Engineer: An aspartate beside a phenylalanine on a helix marks our site on Cas2, a CRISPR-associated endoribonuclease from Campylobacter.

The target sequence is: MRYLICYDIENSKNRTKLFERLKDFGLLAVQKSVFYGELSRADKLAIKELLSKYCAKSDKAIIASVNLDFNDTLGYTKECFESKIYEII

The starting nanobody, numbered sequentially rather than by an antibody scheme, is: EVQLLESGGGLVQAGDSLRLSCAASGRTDDIASIGWFRQAPGKEREFVAAIRLYSGTTYYADSVKGRFTISRDNAKNTVYLQMNSLKPEDTAIYYCAARPFRRGGNPPLESSYAYWGQGTQVTVSS

Co-folded model of the target and the binder:
Amino acid sequence: MRYLICYDIENSKNRTKLFERLKDFGLLAVQKSVFYGELSRADKLAIKELLSKYCAKSDKAIIASVNLDFNDTLGYTKECFESKIYEII
Amino acid sequence: EVQLLESGGGLVQAGDSLRLSCAASGRTDDIASIGWFRQAPGKEREFVAAIRLYSGTTYYADSVKGRFTISRDNAKNTVYLQMNSLKPEDTAIYYCAARPFRRGGNPPLESSYAYWGQGTQVTVSS
Repeated sequence: MRYLICYDIENSKNRTKLFERLKDFGLLAVQKSVFYGELSRADKLAIKELLSKYCAKSDKAIIASVNLDFNDTLGYTKECFESKIYEII
Repeated sequence: EVQLLESGGGLVQAGDSLRLSCAASGRTDDIASIGWFRQAPGKEREFVAAIRLYSGTTYYADSVKGRFTISRDNAKNTVYLQMNSLKPEDTAIYYCAARPFRRGGNPPLESSYAYWGQGTQVTVSS
């Protein structure tokens, strides 16, 4: 299932750590602090735990189940969304 | 840094089972996966199995699927390799290795694993 993951994290160290960990799940960093891609149920749950770990009380994050339609995007190439990103082992 | 300590190797007969342990210590929160690699005499080191520590997702080389099981105990920072139905061709030094975040590929690249244990010998006699 495909997800959009967005976060607004104040602390720079925590933001960097979360970014690194989300990339490890094979997600595409589509914008600053925005990731998109396919996740298993187990990976989605693990990401919820990561968000809880790196978000302080005042930080915010969203996980939304969504399929992006390329025709509804601006500034992206079709190849960007058609690229396969490995799950990293 | 991260330190890995393997245990559980030994000499067994074909068809026997053996369980290897890999205890991790140090800065383990930066580790994305722990894996097992093995090297038989005169051969290159090869991937055996890996587990992603945050999700629990497991991966196996084709040669061990259905016989070996990798698992984790996050409370003890320990990863296990249960090896069933052992064959003489499983004879090797088994290494535990850890991959930090921001590295790797599919299939697992040995070079993506930055921390290595010293290895434990497994010998399977016919």

Analyst: All the structures and binding effects here are computed predictions, with no laboratory measurement behind them.

Engineer: What does S55H do in the binder's CDR2?

Analyst: It ranks worse, so the starting design stays. Neither version docks convincingly, leaving no contacts to explain the difference.

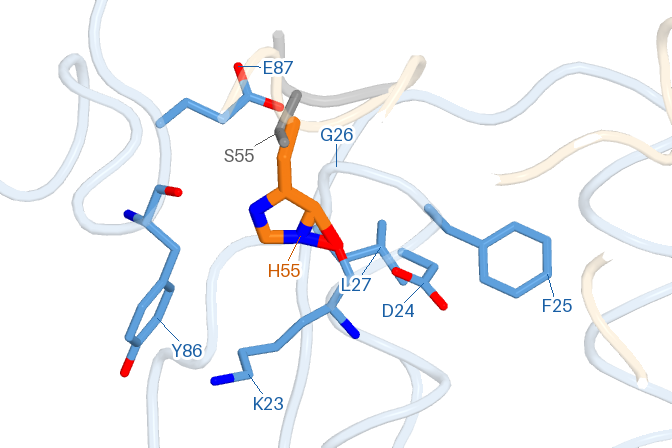
S55H near target Asp24 and Phe25, with the old binder laid onto the new pose, the old side chain gray, the new orange and target residues blue. Each close-up shows one of several predicted models, with close polar atoms joined by dashes; the text counts only contacts that most of the models share.

Engineer: And R52H with T57R, both in CDR2?

Analyst: The pair ranks better and becomes the current lead. A defined pose appears: binder His52 rests on target Asp24 and hydrogen-bonds to the backbones of Asp24 and Ile88. Binder Arg57 lies against target Phe25, bonds to its backbone and forms a salt bridge with Asp43. Neither swap can take sole credit.

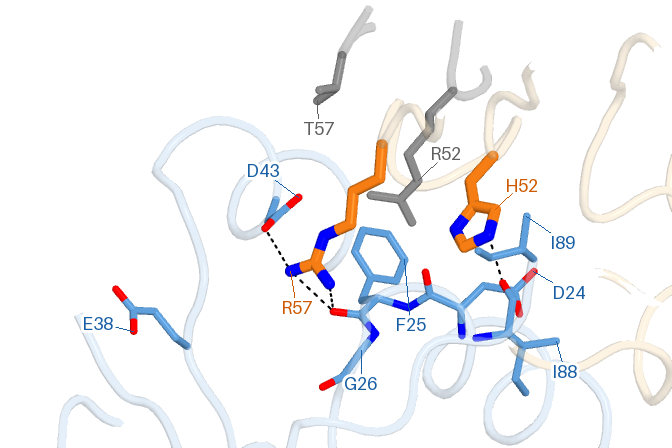
R52H and T57R with target Asp24, Phe25, Asp43 and Ile88.

Engineer: What about Y59D, further along CDR2?

Analyst: Predicted binding is far weaker. Binder Tyr59 lies against target Glu87 and Ile89, and with aspartate the pose becomes uncertain. Repulsion from Glu87 is a plausible cause.

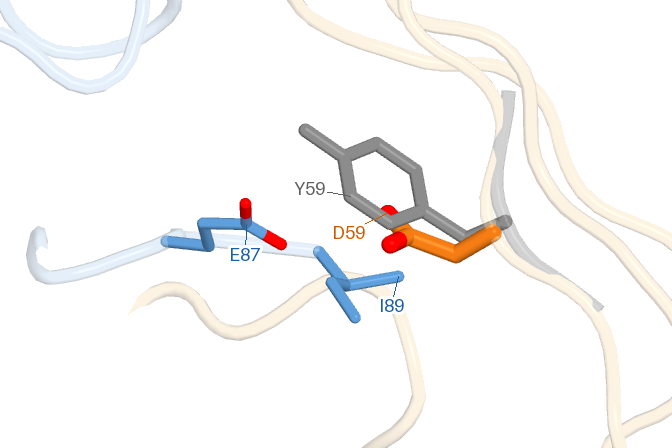
Y59D laid onto the earlier pose, near target Glu87 and Ile89.

Engineer: How does S55Y fare?

Analyst: It comes out far behind in the prediction. Binder Ser55 sits against target Phe25, whereas the variant has no reliable placement. Tyrosine may be too large there.

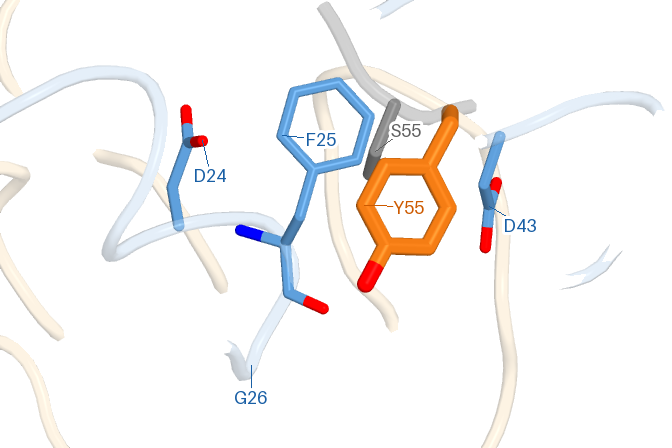
S55Y with target Asp24, Phe25 and Asp43.

Engineer: And S33L, in CDR1?

Analyst: That ranks far worse. Binder Ser33 only grazes target Ile89, yet leucine unsettles the docking, perhaps by crowding its neighbors.

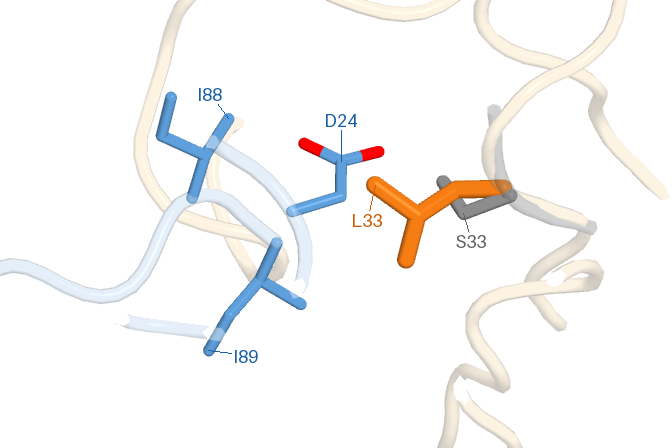
S33L laid onto the earlier pose, near target Ile88 and Ile89.

Engineer: What happens with Y59K?

Analyst: Predicted binding is stronger, and the swap is kept. Binder Lys59 retains tyrosine's contact with target Ile89 but leaves Glu87, which now forms a salt bridge with binder Arg57. Positive charge probably suits this acidic neighborhood. Binder His52 trades its two backbone bonds for a hydrogen bond to target Asp24, and binder Phe47 leaves Ile89.

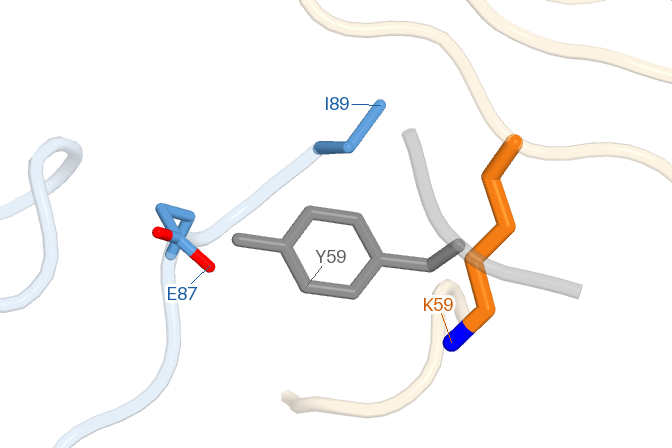
Y59K with target Glu87 and Ile89.

Engineer: What does S55H do on this background?

Analyst: It comes out ahead in the prediction and joins the current lead. Binder His55 keeps serine's contact with target Phe25 and adds hydrogen bonds to the backbones of Asp24 and Ile88. Binder Tyr54 gains contact with Phe25, while binder Arg99 exchanges packing against target Ile88 and Ile89 for a bond to the Ile89 backbone. Since this swap ranks worse on the starting design, its benefit seems to depend on the intervening CDR2 changes.

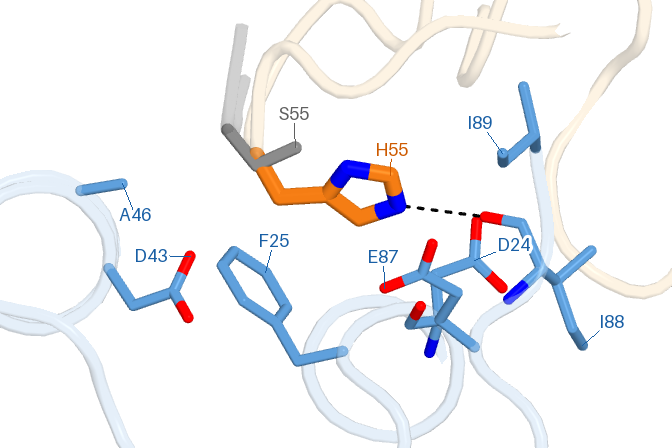
S55H with target Asp24, Phe25 and Ile88.

Engineer: How about R99F, in CDR3?

Analyst: It ranks far worse. Binder Arg99 has a salt bridge to target Asp24 as well as that backbone bond. Phenylalanine's side chain can make neither, which may be why no dependable pose emerges.

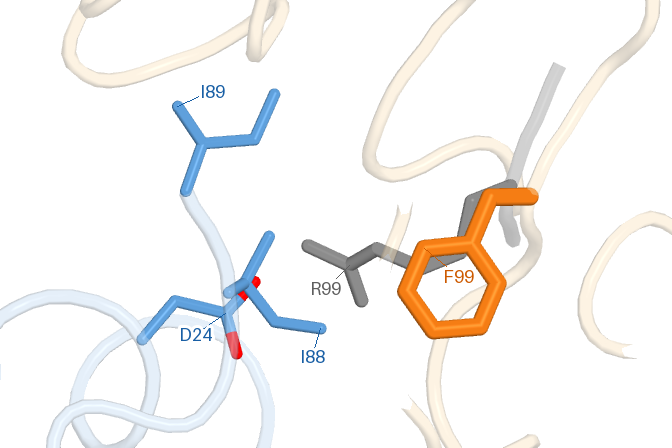
R99F with target Asp24, Ile88 and Ile89.

Engineer: And R57K together with F101D in CDR3?

Analyst: Predicted binding is much weaker, and the placement is unclear. In the current lead, Arg57 pairs with target Asp43 and Glu87, and binder Phe101 covers target Glu20, Arg21 and Asp24. Those last two acids could repel a new aspartate, but either swap may be responsible.

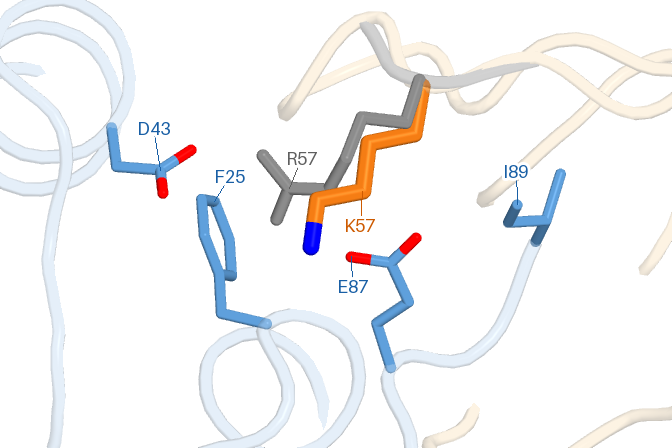
R57K laid onto the earlier pose, near target Asp43 and Glu87.

Engineer: What does N106Y do in CDR3?

Analyst: It ranks about level and is not adopted. Both side chains lean on target Tyr86, so the ring finds no new partner, while binder Lys59 loses target Ile89.

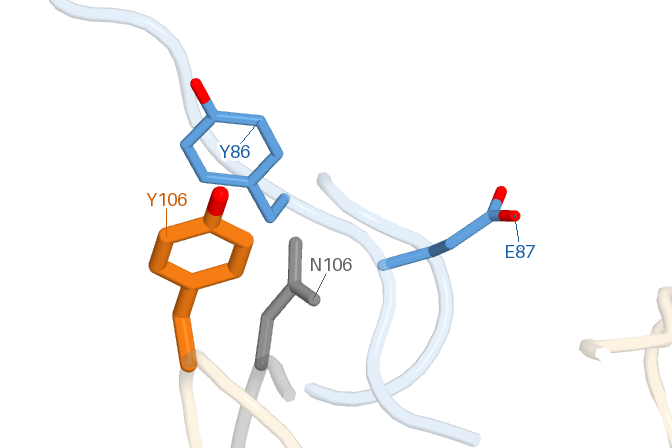
N106Y with target Tyr86 and Glu87.

Engineer: What about R57I with N106D?

Analyst: They fall far behind in the prediction, without a settled pose. Isoleucine cannot replace binder Arg57's salt bridges, and replacing binder Asn106, beside target Tyr86, may bring an acid near Glu87. The two effects cannot be separated.

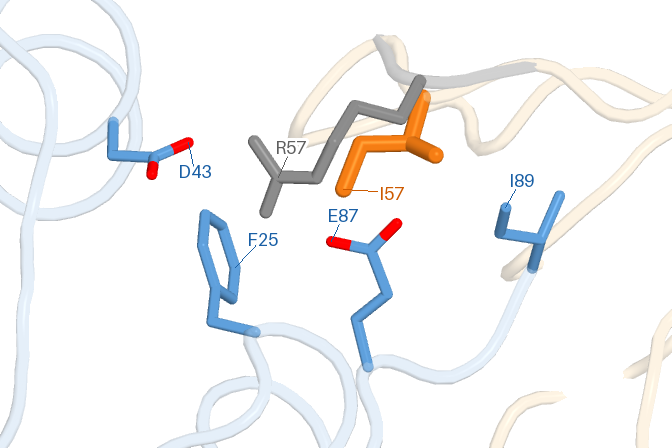
R57I laid onto the earlier pose, near target Asp43 and Glu87.

Engineer: And S33D?

Analyst: The variant ranks far worse. Binder Asp33 meets target Ile89 more fully than serine does, but binder His55 and Arg99 lose their bonds to the backbones of target Ile88 and Ile89. As with leucine, a larger side chain may disturb the fit.

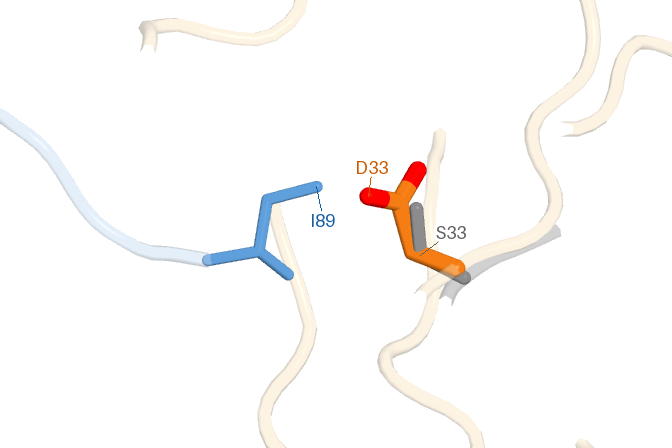
S33D with target Ile89.

Engineer: How does H55M compare?

Analyst: Predicted binding is far weaker. Binder Met55 touches target Asp24, Phe25 and Ile88 without histidine's hydrogen bonds, suggesting that packing alone is insufficient. Binder Tyr54 also loses Phe25, and binder Arg57 loses target Glu87. A new salt bridge from binder Asp29 to target Lys17 does not compensate.

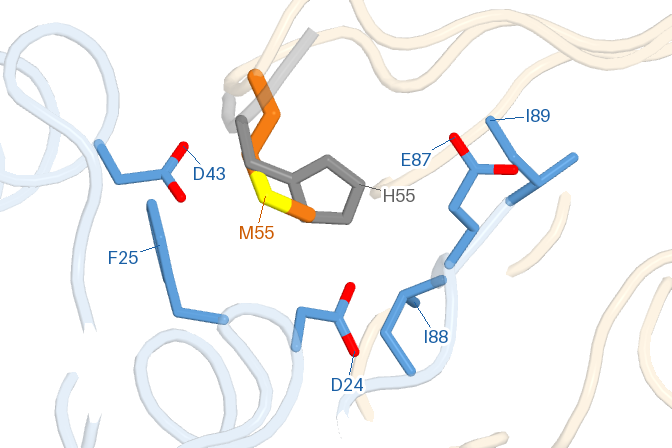
H55M with target Asp24, Phe25 and Ile88.

Engineer: What happens with F101H?

Analyst: The ranking is essentially unchanged, so binder Phe101 stays. Histidine gives up contact with target Glu20 and Asp24, but hydrogen-bonds to Arg21 while resting on it and makes a backbone hydrogen bond to Lys23. Among other shifts, binder Asp30 loses its salt bridge to Arg21, and binder Arg99 nears the like-charged Lys23. Gains and losses apparently cancel.

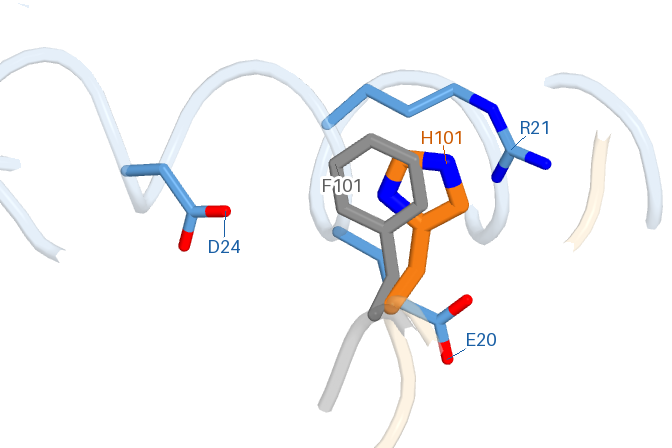
F101H with target Glu20, Arg21 and Asp24.

Engineer: And H52L?

Analyst: It comes out far behind in the prediction. Binder His52 both touches and hydrogen-bonds to target Asp24. Leucine offers that charged group no polar partner, which may explain the uncertain docking.

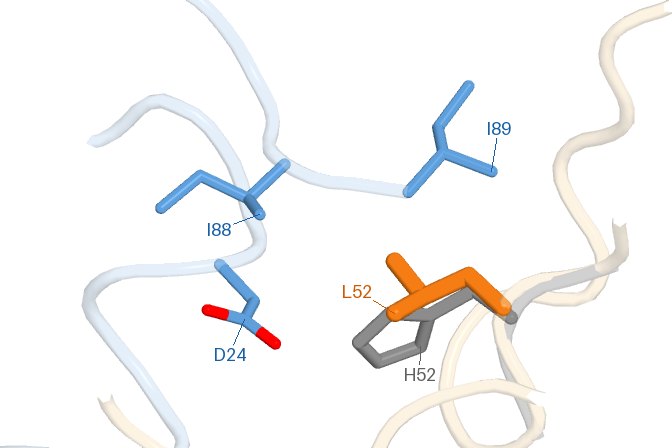
H52L laid onto the earlier pose, near target Asp24 and Ile88.

Engineer: What about K59Y with N106G?

Analyst: This pair ranks much worse. Binder Tyr59 keeps target Ile89 and hydrogen-bonds to Glu87, and binder Phe47, Ala50 and Tyr113 also close on Ile89. However, binder Gly106 loses target Tyr86, and binder His55 loses its bond to target Ile88. Added contacts need not mean a better design, though the blame cannot be divided here.

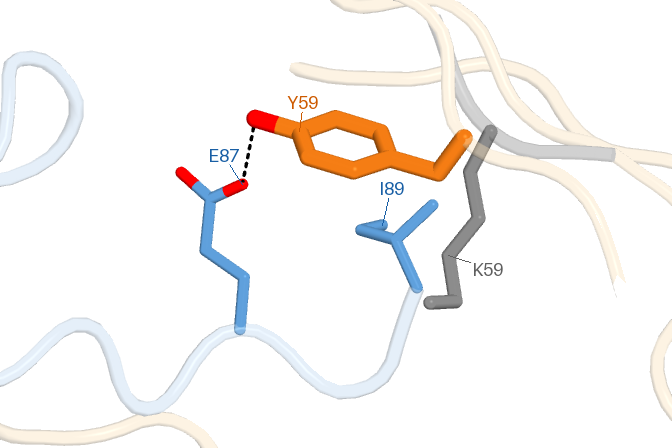
K59Y with target Glu87 and Ile89.

Engineer: How do H55N and R99Y fare together?

Analyst: Predicted binding is far weaker, with no trustworthy pose. Binder His55 and Arg99 each link target Asp24 to the target's tail. Asparagine may lack the reach and tyrosine lacks the charge, but neither swap is isolated.

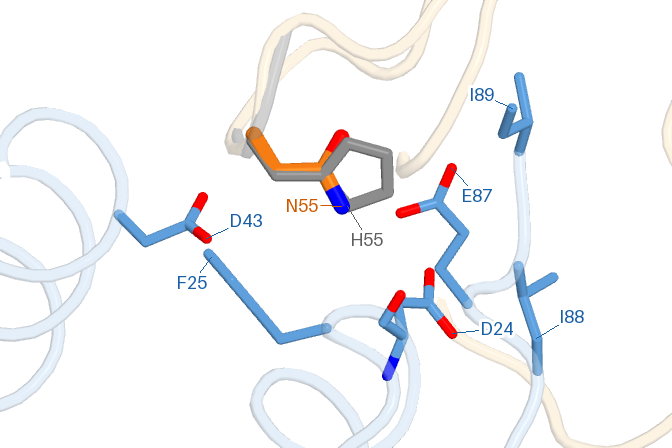
H55N laid onto the earlier pose, near target Asp24, Phe25 and Ile88.

Engineer: And R99M?

Analyst: It ranks far worse. Binder Met99 merely brushes target Ile88 and Ile89, losing the Asp24 salt bridge and the Ile89 backbone bond. Together with the phenylalanine result, this suggests a need for arginine's charged, hydrogen-bonding tip.

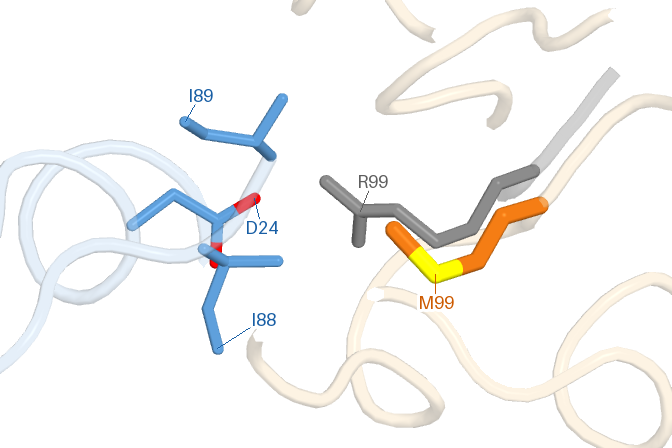
R99M with target Asp24, Ile88 and Ile89.

Engineer: What about R57K with Y113S in CDR3?

Analyst: The prediction puts it far behind. Binder Lys57 keeps arginine's salt bridges to target Asp43 and Glu87, and binder Ser113 loses only tyrosine's faint touch on target Ile89. The contacts do not explain so large a drop.

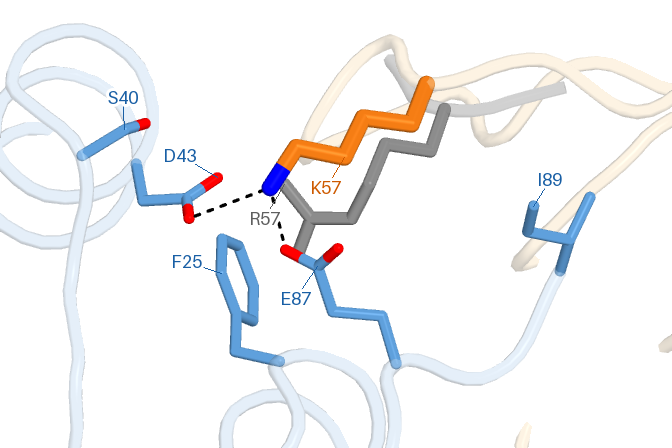
R57K with target Asp43 and Glu87.

Engineer: Which design is best overall?

Analyst: The one carrying R52H, S55H, T57R and Y59K, all in CDR2. It ranks far better than the start, with moderate confidence in its predicted interface.

Its sequence is: EVQLLESGGGLVQAGDSLRLSCAASGRTDDIASIGWFRQAPGKEREFVAAIHLYHGRTKYADSVKGRFTISRDNAKNTVYLQMNSLKPEDTAIYYCAARPFRRGGNPPLESSYAYWGQGTQVTVSS

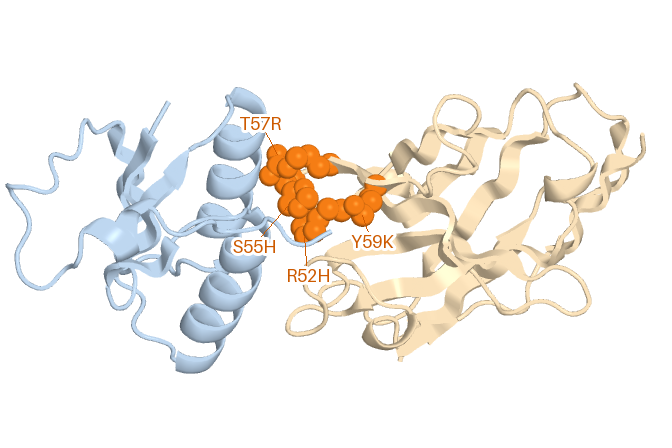
The final complex, with the target pale blue, the binder pale orange and side chains that differ from the start as orange spheres.

Engineer: So what does this target want from a binder?

Analyst: The predictions favor positive charges and hydrogen-bond donors facing a largely acidic site. Target Asp24 is the hub, met by binder His52, His55 and Arg99, and the latter two also hold the backbone of the target's tail. Binder Arg57 bridges target Asp43 and Glu87, with lysine preferred nearby at binder position 59.

Around that core, binder Tyr54 covers target Phe25 and Leu50, while binder Asp30 and Arg102 pair with target Arg21 and Glu20 respectively. Binder position 101 accepts phenylalanine or histidine, and 106 accepts asparagine or tyrosine.

On the binder, the predictions argue against nonpolar replacements at 52, 55 or 99, tyrosine at 55, aspartate at 59, and enlarging Ser33 to leucine or aspartate. Keeping Arg57 looks prudent too, although its replacements appear only alongside other swaps.